# Editing a minibinder against orotate phosphoribosyltransferase

Target, a bacterial orotate phosphoribosyltransferase: MMREQEILQLFREAGAFMEGHFLLTSGLHSPFYIEKFKLLQQPKYVELLAGELIERFSGATPDVVVGPAVGGIILAYEVARQLGIRMAFTERENGKMKFRRDFVLDQNNSVLVVEDVVTTGSSAQEVIDVIEETGAKIIGVGILVDRSGGKIQFKYPFQPLLQMEVKTYSPDECPLCQEHIELQKRGSRNLSANP

Starting minibinder: RPRRSFDDLIREADGDLSAAQFIILRLAIFRAKRAGLDSDEAVVERALARLDDLRPIMTGESPRQIAEILRRVRAALERLLELVRANQ

Co-folded model of the target and the binder:
Amino acid sequence: MMREQEILQLFREAGAFMEGHFLLTSGLHSPFYIEKFKLLQQPKYVELLAGELIERFSGATPDVVVGPAVGGIILAYEVARQLGIRMAFTERENGKMKFRRDFVLDQNNSVLVVEDVVTTGSSAQEVIDVIEETGAKIIGVGILVDRSGGKIQFKYPFQPLLQMEVKTYSPDECPLCQEHIELQKRGSRNLSANP
Amino acid sequence: RPRRSFDDLIREADGDLSAAQFIILRLAIFRAKRAGLDSDEAVVERALARLDDLRPIMTGESPRQIAEILRRVRAALERLLELVRANQ
């Protein structure tokens, strides 16, 4: 089982985690940036990280892995492949999380929920709610990155591989500006307080 | 006087590896563990025997870079095998 520092090393080498001085779409500054698809597009990283999630649930026997589109599809597929079970995924339709592909779950199913990155946990909670509506049992929630700083609570076992808090600063109070570190513009959703 | 864990022995063997080498080492061991073998020694022996199967996943590296990665990972697995045998 890999330590958190080793997990972070994988993210850095995949190009998925960067340290610096980033301008977010909120207008805030951050010392960190996550580009999750730099990692998710590379099967070797997904294979290894899915194995690490499975190890954290080694006492459990799910029969379905569920994750939300889009990044959760990639992760759920690989976890399901390693466990030798099926996967399903949720999608938004008109803002509402749902199963759209005629996936069938019921009270006889035991589900492992997976997600790539959580900030507030609201998307993961929506996936949980959709699964509960089917009557299926949830054994746990495995994620690659918890950006809440440990603030997320679910009623099911919750296992992040990497835990970090989103640090943001107003431009007027940014210590990175005070250190004269060059500000870089990046995408809108990875490191910001934009849940 | 607890014996050292397999994870601790892996960390000792991988200390000199670059990130590209580290990932290939960990993947080789991971895939070998999925074979359901009954000892750490058997896992490391399988990782060594199957190491060349990982060549196709090294996209973006030149043939020279791939050869160096495999050379360094093989050496690390050989060190790991020695550590595992000494750990009983």

The site comprised the target's N-terminal residues and a helical surface where Leu10, Tyr45 and Leu48 lay among charged residues, including Glu6, Lys44 and Glu47. The binder laid helix 2 across this surface, with helix 1 beside the target's N-terminus and helix 3 reaching its Lys44. Every structure and binding effect described here was computed rather than measured.

## 1. R11H and D14E

The binder with R11H and D14E was a weaker predicted hit than the running best, then the starting design. In binder helix 1, Arg11 had formed a salt bridge with target Glu6, while Asp14 sat near that same acid. The edits gave up the positive charge and kept the negative one, a plausible cost, although the mutant could not be placed reliably.

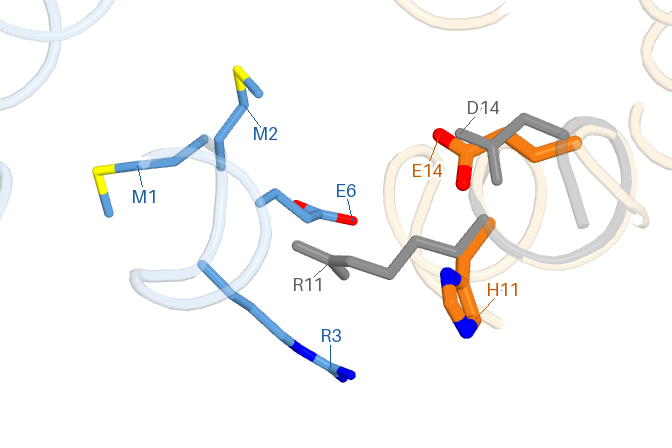
R11H and D14E overlaid on the earlier pose near target Arg3 and Glu6, with old side chains gray, new ones orange and target residues blue. The close-ups each come from a single predicted structure, whose polar contacts are dashed; the description keeps to bonds found in a majority of the models.

## 2. R26M and L27P

Following R26M and L27P, the target was predicted to be bound far worse. In binder helix 2, Arg26 had paired with target Glu6 and Leu27 had rested against target Glu47. No trustworthy complex emerged. Methionine cannot form a salt bridge and proline disrupts helices, so either edit could have been responsible.

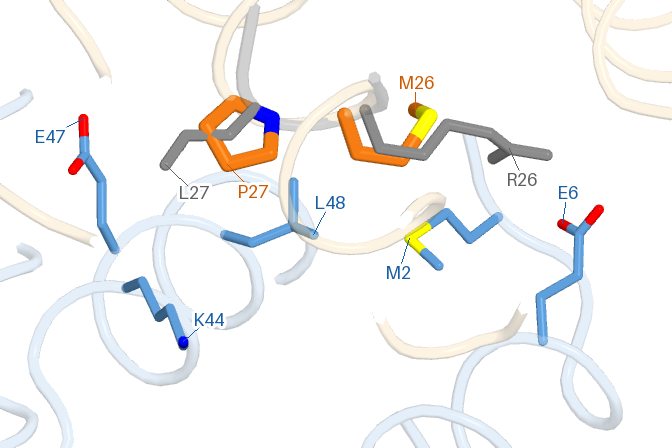
R26M and L27P on the earlier pose, near target Glu6, Glu47 and Leu48.

## 3. L27K and E61L

The binder bearing L27K and E61L was expected to stick far worse than the running best. Binder Leu27 had lain against target Glu47, whereas Glu61, in a binder loop, only grazed target Lys44. Lysine beside a glutamate might look attractive, but the mutant's position was too uncertain to show any pairing.

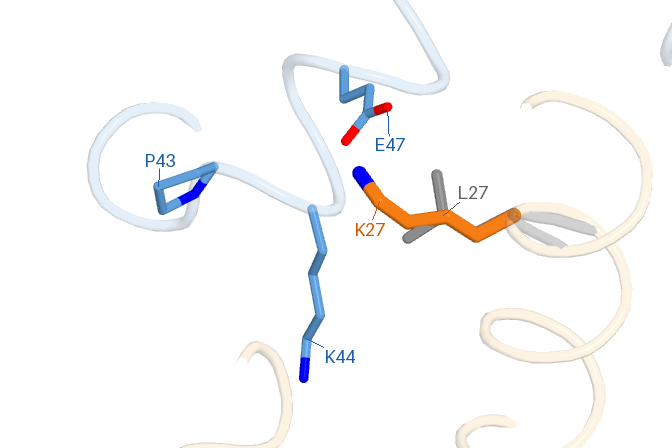
L27K on the earlier pose, beside target Pro43, Lys44 and Glu47.

## 4. D8A and R11K

Modelled engagement of the target by the D8A and R11K mutant waned sharply. Binder Asp8 had formed a salt bridge with target Arg3, and binder Arg11 had bonded to target Glu6 and the Met1 backbone. No dependable pose resulted. Alanine removed a charge, and lysine, though still positive, may not have reproduced arginine's hydrogen bonding.

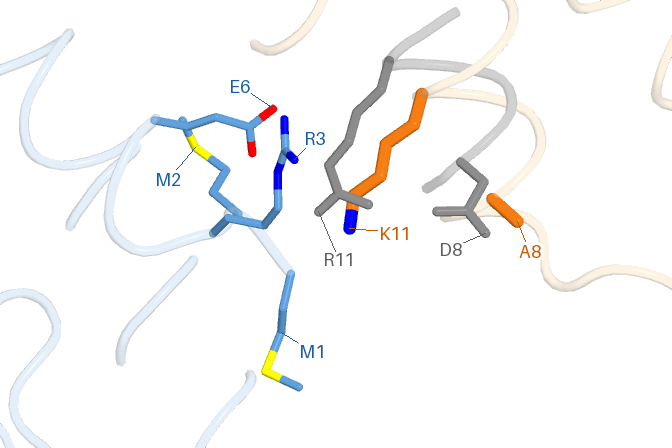
D8A and R11K beside target Met1, Arg3 and Glu6.

## 5. R11H and F30Q

For the R11H and F30Q mutant, predicted affinity rose greatly, and it became the running best. Binder His11 hydrogen-bonded to target Glu6 and lay against Arg3 without the former arginine's like charge. In binder helix 2, Phe30 had offered only packing; Gln30 still touched target Leu48 and Gly51 but added hydrogen bonds to Glu52 and the Leu48 backbone. Binder Arg34 also gained a salt bridge with target Glu47.

Less repulsion and a better polar match may both have helped. R11H had also appeared in the weaker mutant 1, but neither edit was tested alone.

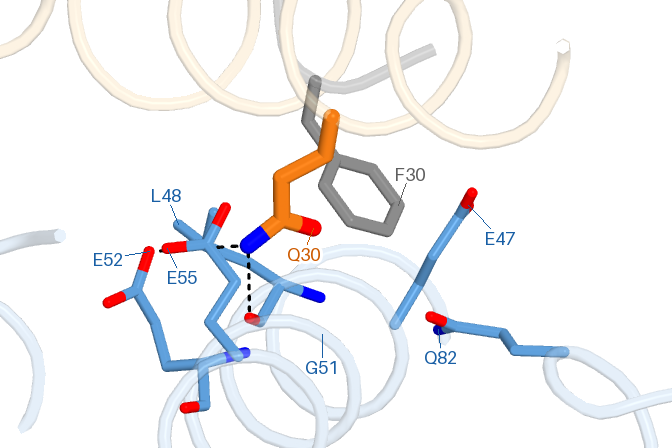
F30Q among target Leu48, Gly51 and Glu52.

## 6. R31G and R34M

The binder with R31G and R34M was a far weaker predicted hit than the running best, now mutant 5. Both helix 2 arginines had paired with target Glu47, and Arg34 had also hydrogen-bonded to target Gln82. The mutant found no convincing placement, perhaps because those charges were gone or because glycine loosened the helix.

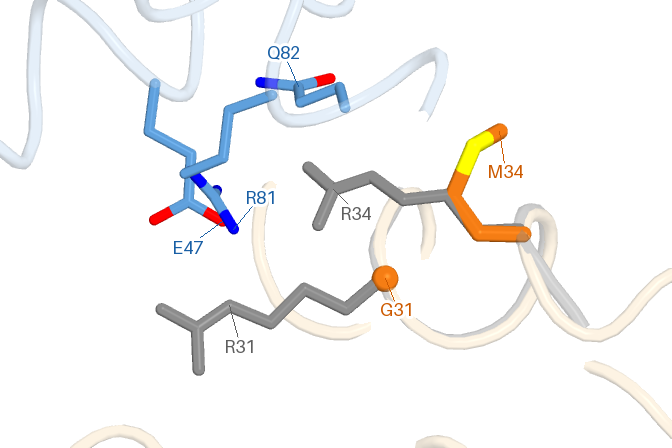
R31G and R34M on the earlier pose, near target Glu47, Arg81 and Gln82.

## 7. F22R and R26M

Following F22R and R26M, the target was predicted to be bound far worse. Binder Phe22 had nestled against target Met2 and Glu6, whereas Arg22 made no lasting contact. Binder Met26 kept the packing on target Leu48 but lost the salt bridge to Glu6. Losing either the aromatic ring or that bridge could explain the drop.

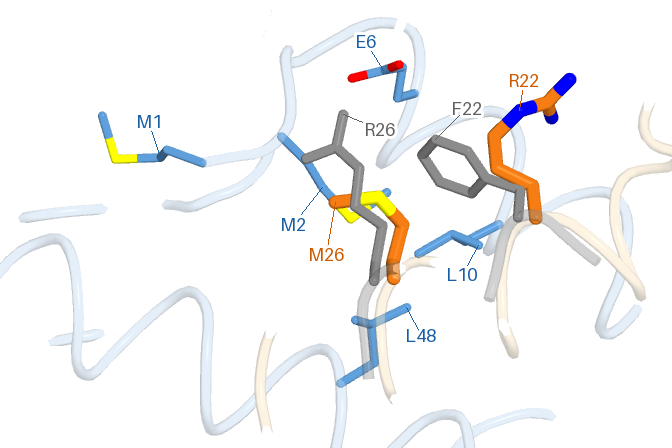
F22R and R26M near target Met2, Glu6, Leu10 and Leu48.

## 8. Q30F and R31Y

The binder bearing Q30F and R31Y was expected to stick far worse. Its binding geometry was unresolved, but phenylalanine could not supply the side-chain hydrogen bonds of binder Gln30, nor tyrosine the salt bridge from binder Arg31 to target Glu47. This acidic patch seemed to suit the polar pair better than the aromatic pair.

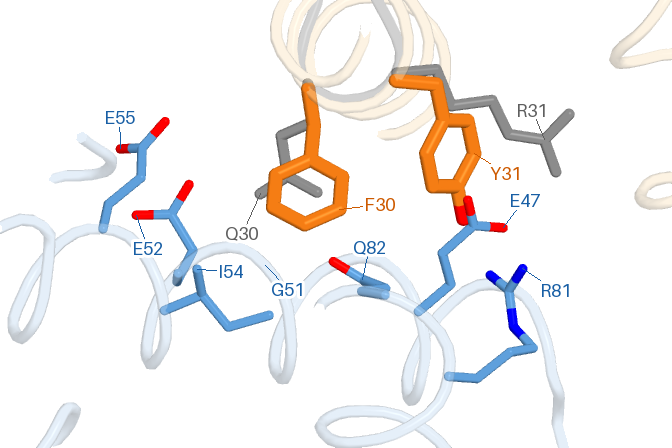
Q30F and R31Y on the earlier pose, near target Glu47, Gly51 and Glu52.

## 9. D14L and R31N

Computed engagement by the D14L and R31N mutant waned steeply. Binder Leu14 removed a negative charge near target Glu6 but hardly reached that residue. Binder Asn31 only brushed target Glu47, which lost its salt bridges from both positions 31 and 34. That loss probably outweighed any relief from repulsion.

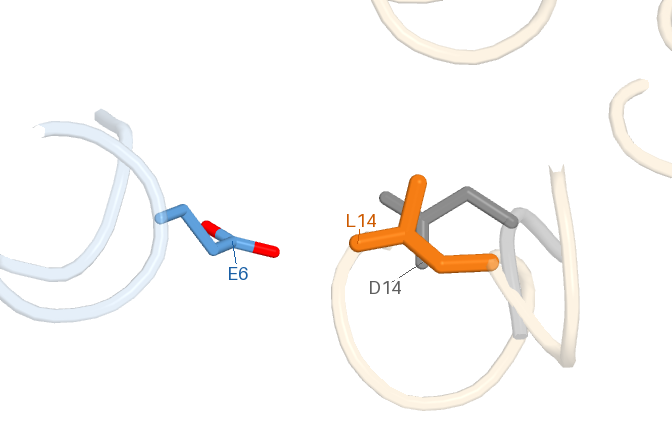
D14L beside target Glu6.

## 10. H11Y and R34N

For the H11Y and R34N mutant, predicted affinity fell greatly. Binder Tyr11 hydrogen-bonded to target Arg3 but gave up histidine's bond to Glu6. The short, neutral Asn34 lost the salt bridge to target Glu47 and scarcely met Gln82. The binder's hold appeared to have loosened at both ends of the site.

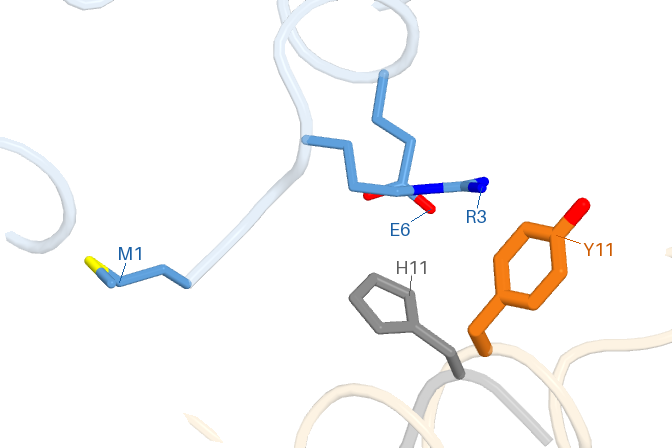
H11Y beside target Met1, Arg3 and Glu6.

## 11. H11N and Q30M

The binder with H11N and Q30M was a weaker predicted hit. Binder Asn11 made only glancing contact with target Arg3 and Glu6. Binder Met30 fitted against target Leu48, Gly51 and Glu52 without glutamine's hydrogen bonds. Both edits removed polar contacts, which packing apparently did not make up for.

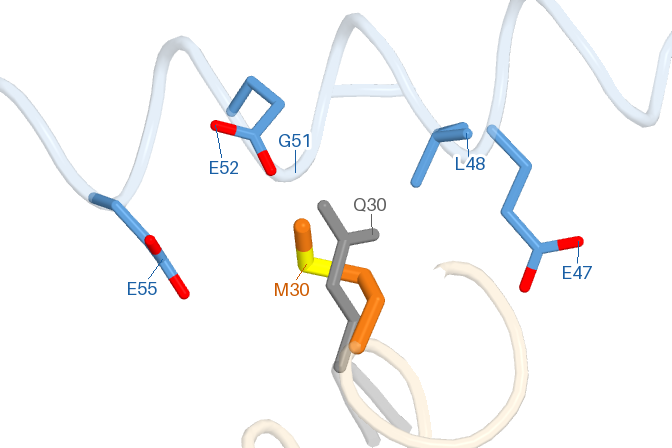
Q30M among target Leu48, Gly51 and Glu52.

## 12. F22G and R34E

Following F22G and R34E, the target was expected to be bound far worse. No reliable arrangement was found. Glycine removed the binder ring that had covered target Met2 and Glu6, while Glu34 reversed a charge that had paired with target Glu47. Lost packing and new repulsion were both plausible causes.

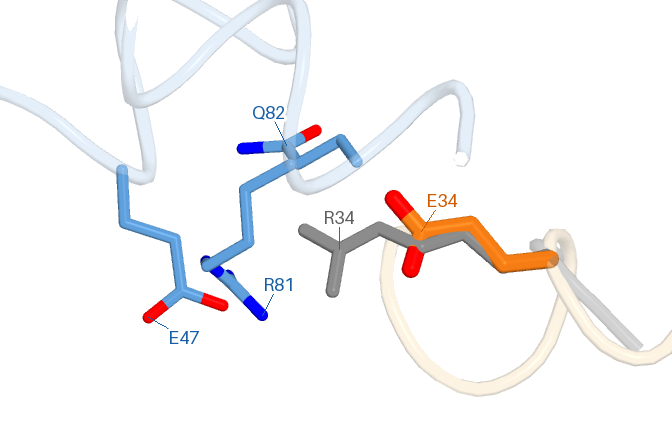
R34E on the earlier pose, near target Glu47, Arg81 and Gln82.

## 13. D40E and I57Y

The binder bearing D40E and I57Y was predicted to stick better, and both helix 3 edits were carried into the new running best. Binder Tyr57 kept isoleucine's packing against target Pro43, Lys44 and Glu47 and added a hydrogen bond to Glu47. Binder residue 40 had no persistent target contact before or after, so the contacts suggested a role for tyrosine, although the edits were never separated.

The gain came despite losses elsewhere, including the bond from binder Gln30 to target Glu52 and the salt bridge from binder Glu61 to target Lys44.

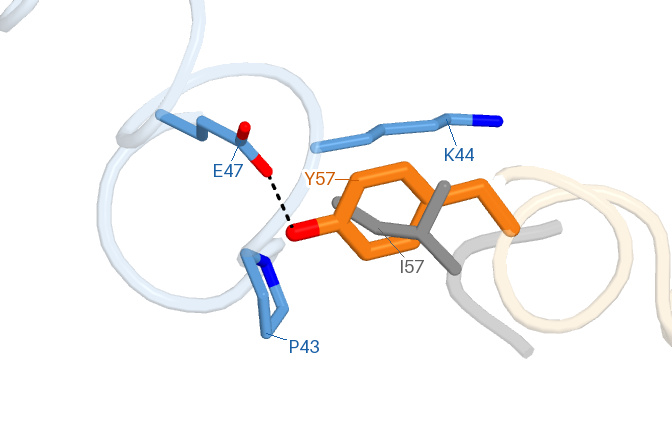
I57Y beside target Pro43, Lys44 and Glu47.

## 14. F22T and Y57M

Modelled engagement by the F22T and Y57M mutant waned relative to the running best, now mutant 13. Binder Thr22 lost phenylalanine's contacts with target Met2, Glu6 and Leu10. Binder Met57 still lay against target Pro43 and Lys44 but no longer held Glu47. Either ring may have supplied reach that its replacement lacked.

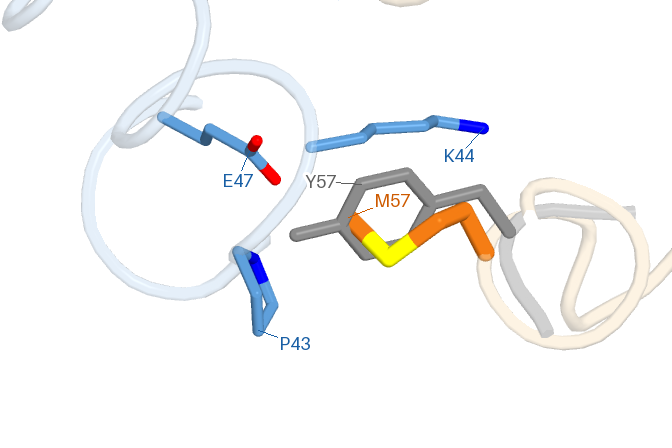
Y57M beside target Pro43, Lys44 and Glu47.

## 15. H11D and K33H

For the H11D and K33H mutant, predicted affinity fell. Binder Asp11 formed a salt bridge with target Arg3 but brought a negative charge close to Glu6. In binder helix 2, His33 replaced lysine's salt bridge to target Glu55 with a hydrogen bond. These costs may have outweighed the new bridges, including those from binder Asp8 and Arg34.

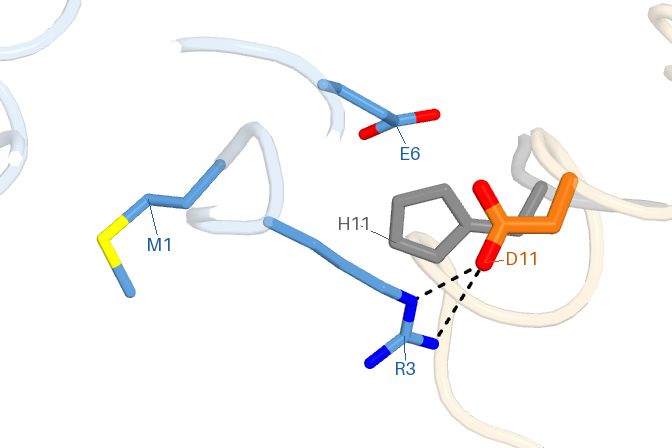
H11D beside target Met1, Arg3 and Glu6.

## 16. D7E and Q30R

The binder with D7E and Q30R was a weaker predicted hit. In binder helix 1, Glu7 lost aspartate's hydrogen bond to the target Met1 backbone and approached the like-charged Glu6. Binder Arg30 gained salt bridges with target Glu52 and Glu55 but left Leu48. The added charge pairs apparently did not compensate for what was disturbed.

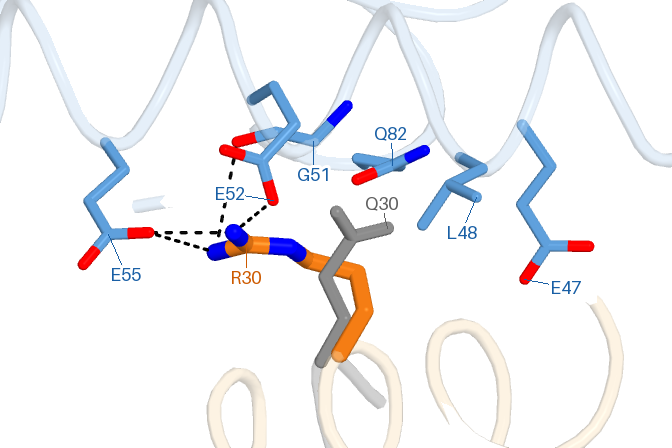
Q30R among target Leu48, Gly51, Glu52 and Glu55.

## 17. H11E and Q30N

Following H11E and Q30N, the target was predicted to be bound worse. Binder Glu11 paired with target Arg3 but lost the hydrogen bond to Glu6. Binder Asn30, one methylene shorter than glutamine, bonded to target Glu52 while giving up Leu48 and Gly51. Each replacement seemed to satisfy only part of its surroundings.

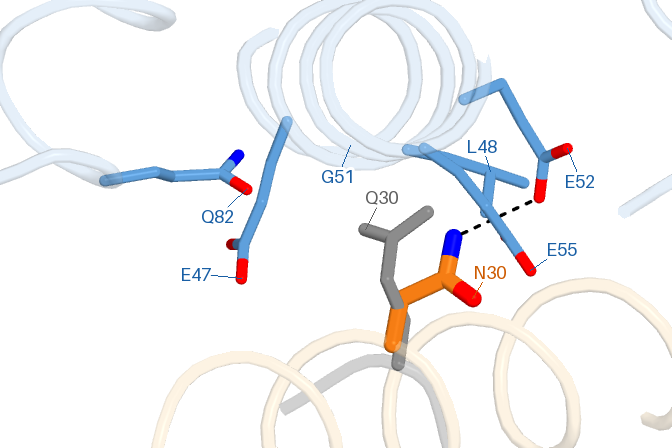
Q30N among target Leu48, Gly51 and Glu52.

## 18. K33R and Y57Q

The binder bearing K33R and Y57Q was expected to stick worse. Binder Arg33 kept the positive charge yet lost the salt bridge to target Glu55. Binder Gln57 retained a hydrogen bond to target Glu47 but packed only against Lys44. Preserving a charge or a hydrogen bond was apparently insufficient without the accompanying fit.

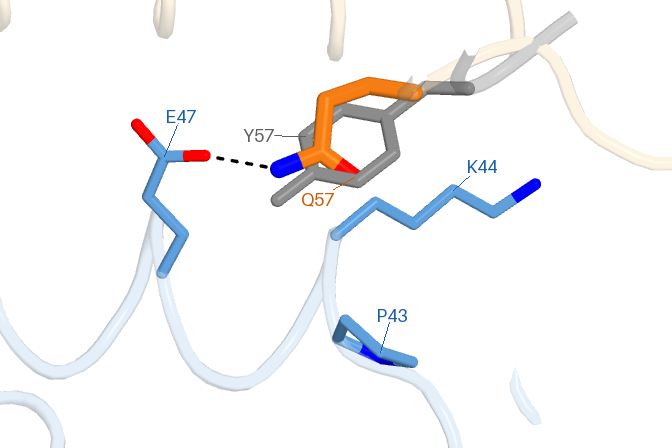
Y57Q beside target Pro43, Lys44 and Glu47.

## The final design and what the target wants

The best design overall was mutant 13, carrying R11H, F30Q, D40E and I57Y. It was predicted to bind far better than the start, with a confidently modelled interface.

Final sequence: RPRRSFDDLIHEADGDLSAAQFIILRLAIQRAKRAGLDSEEAVVERALARLDDLRPYMTGESPRQIAEILRRVRAALERLLELVRANQ

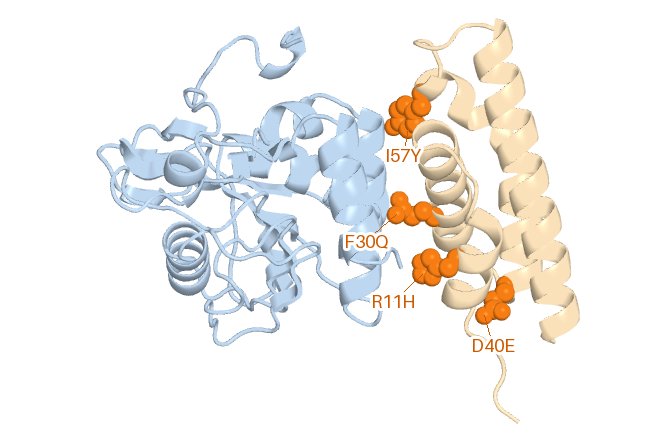
The whole final complex, with the target pale blue, the binder pale orange and side chains that differ from the start as orange spheres.

Because edits came in pairs, preferences at single positions remained inferences. Along binder helix 2, the predictions favored an aromatic Phe22 against target Met2 and Leu10, nonpolar Ile23 and Leu27 beside it, and a Gln30 that both packed and bonded to the target Leu48 backbone. They also favored positive side chains facing the target's acids: binder Arg26 at Glu6, Arg31 at Glu47 and Lys33 at Glu55, with Arg34 reaching target Gln82. On the flanking helices, they favored binder Asp7 at target Met1, His11 bonding to both target Arg3 and Glu6, and Tyr57 combining broad packing with a hydrogen bond to target Glu47.

The predictions disfavored mutants that put proline or glycine in helix 2, removed its interface arginines, or replaced the rings of Phe22 and Tyr57. They also went against new salt bridges at binder positions 11 and 30 that came at the expense of existing hydrogen bonds and packing.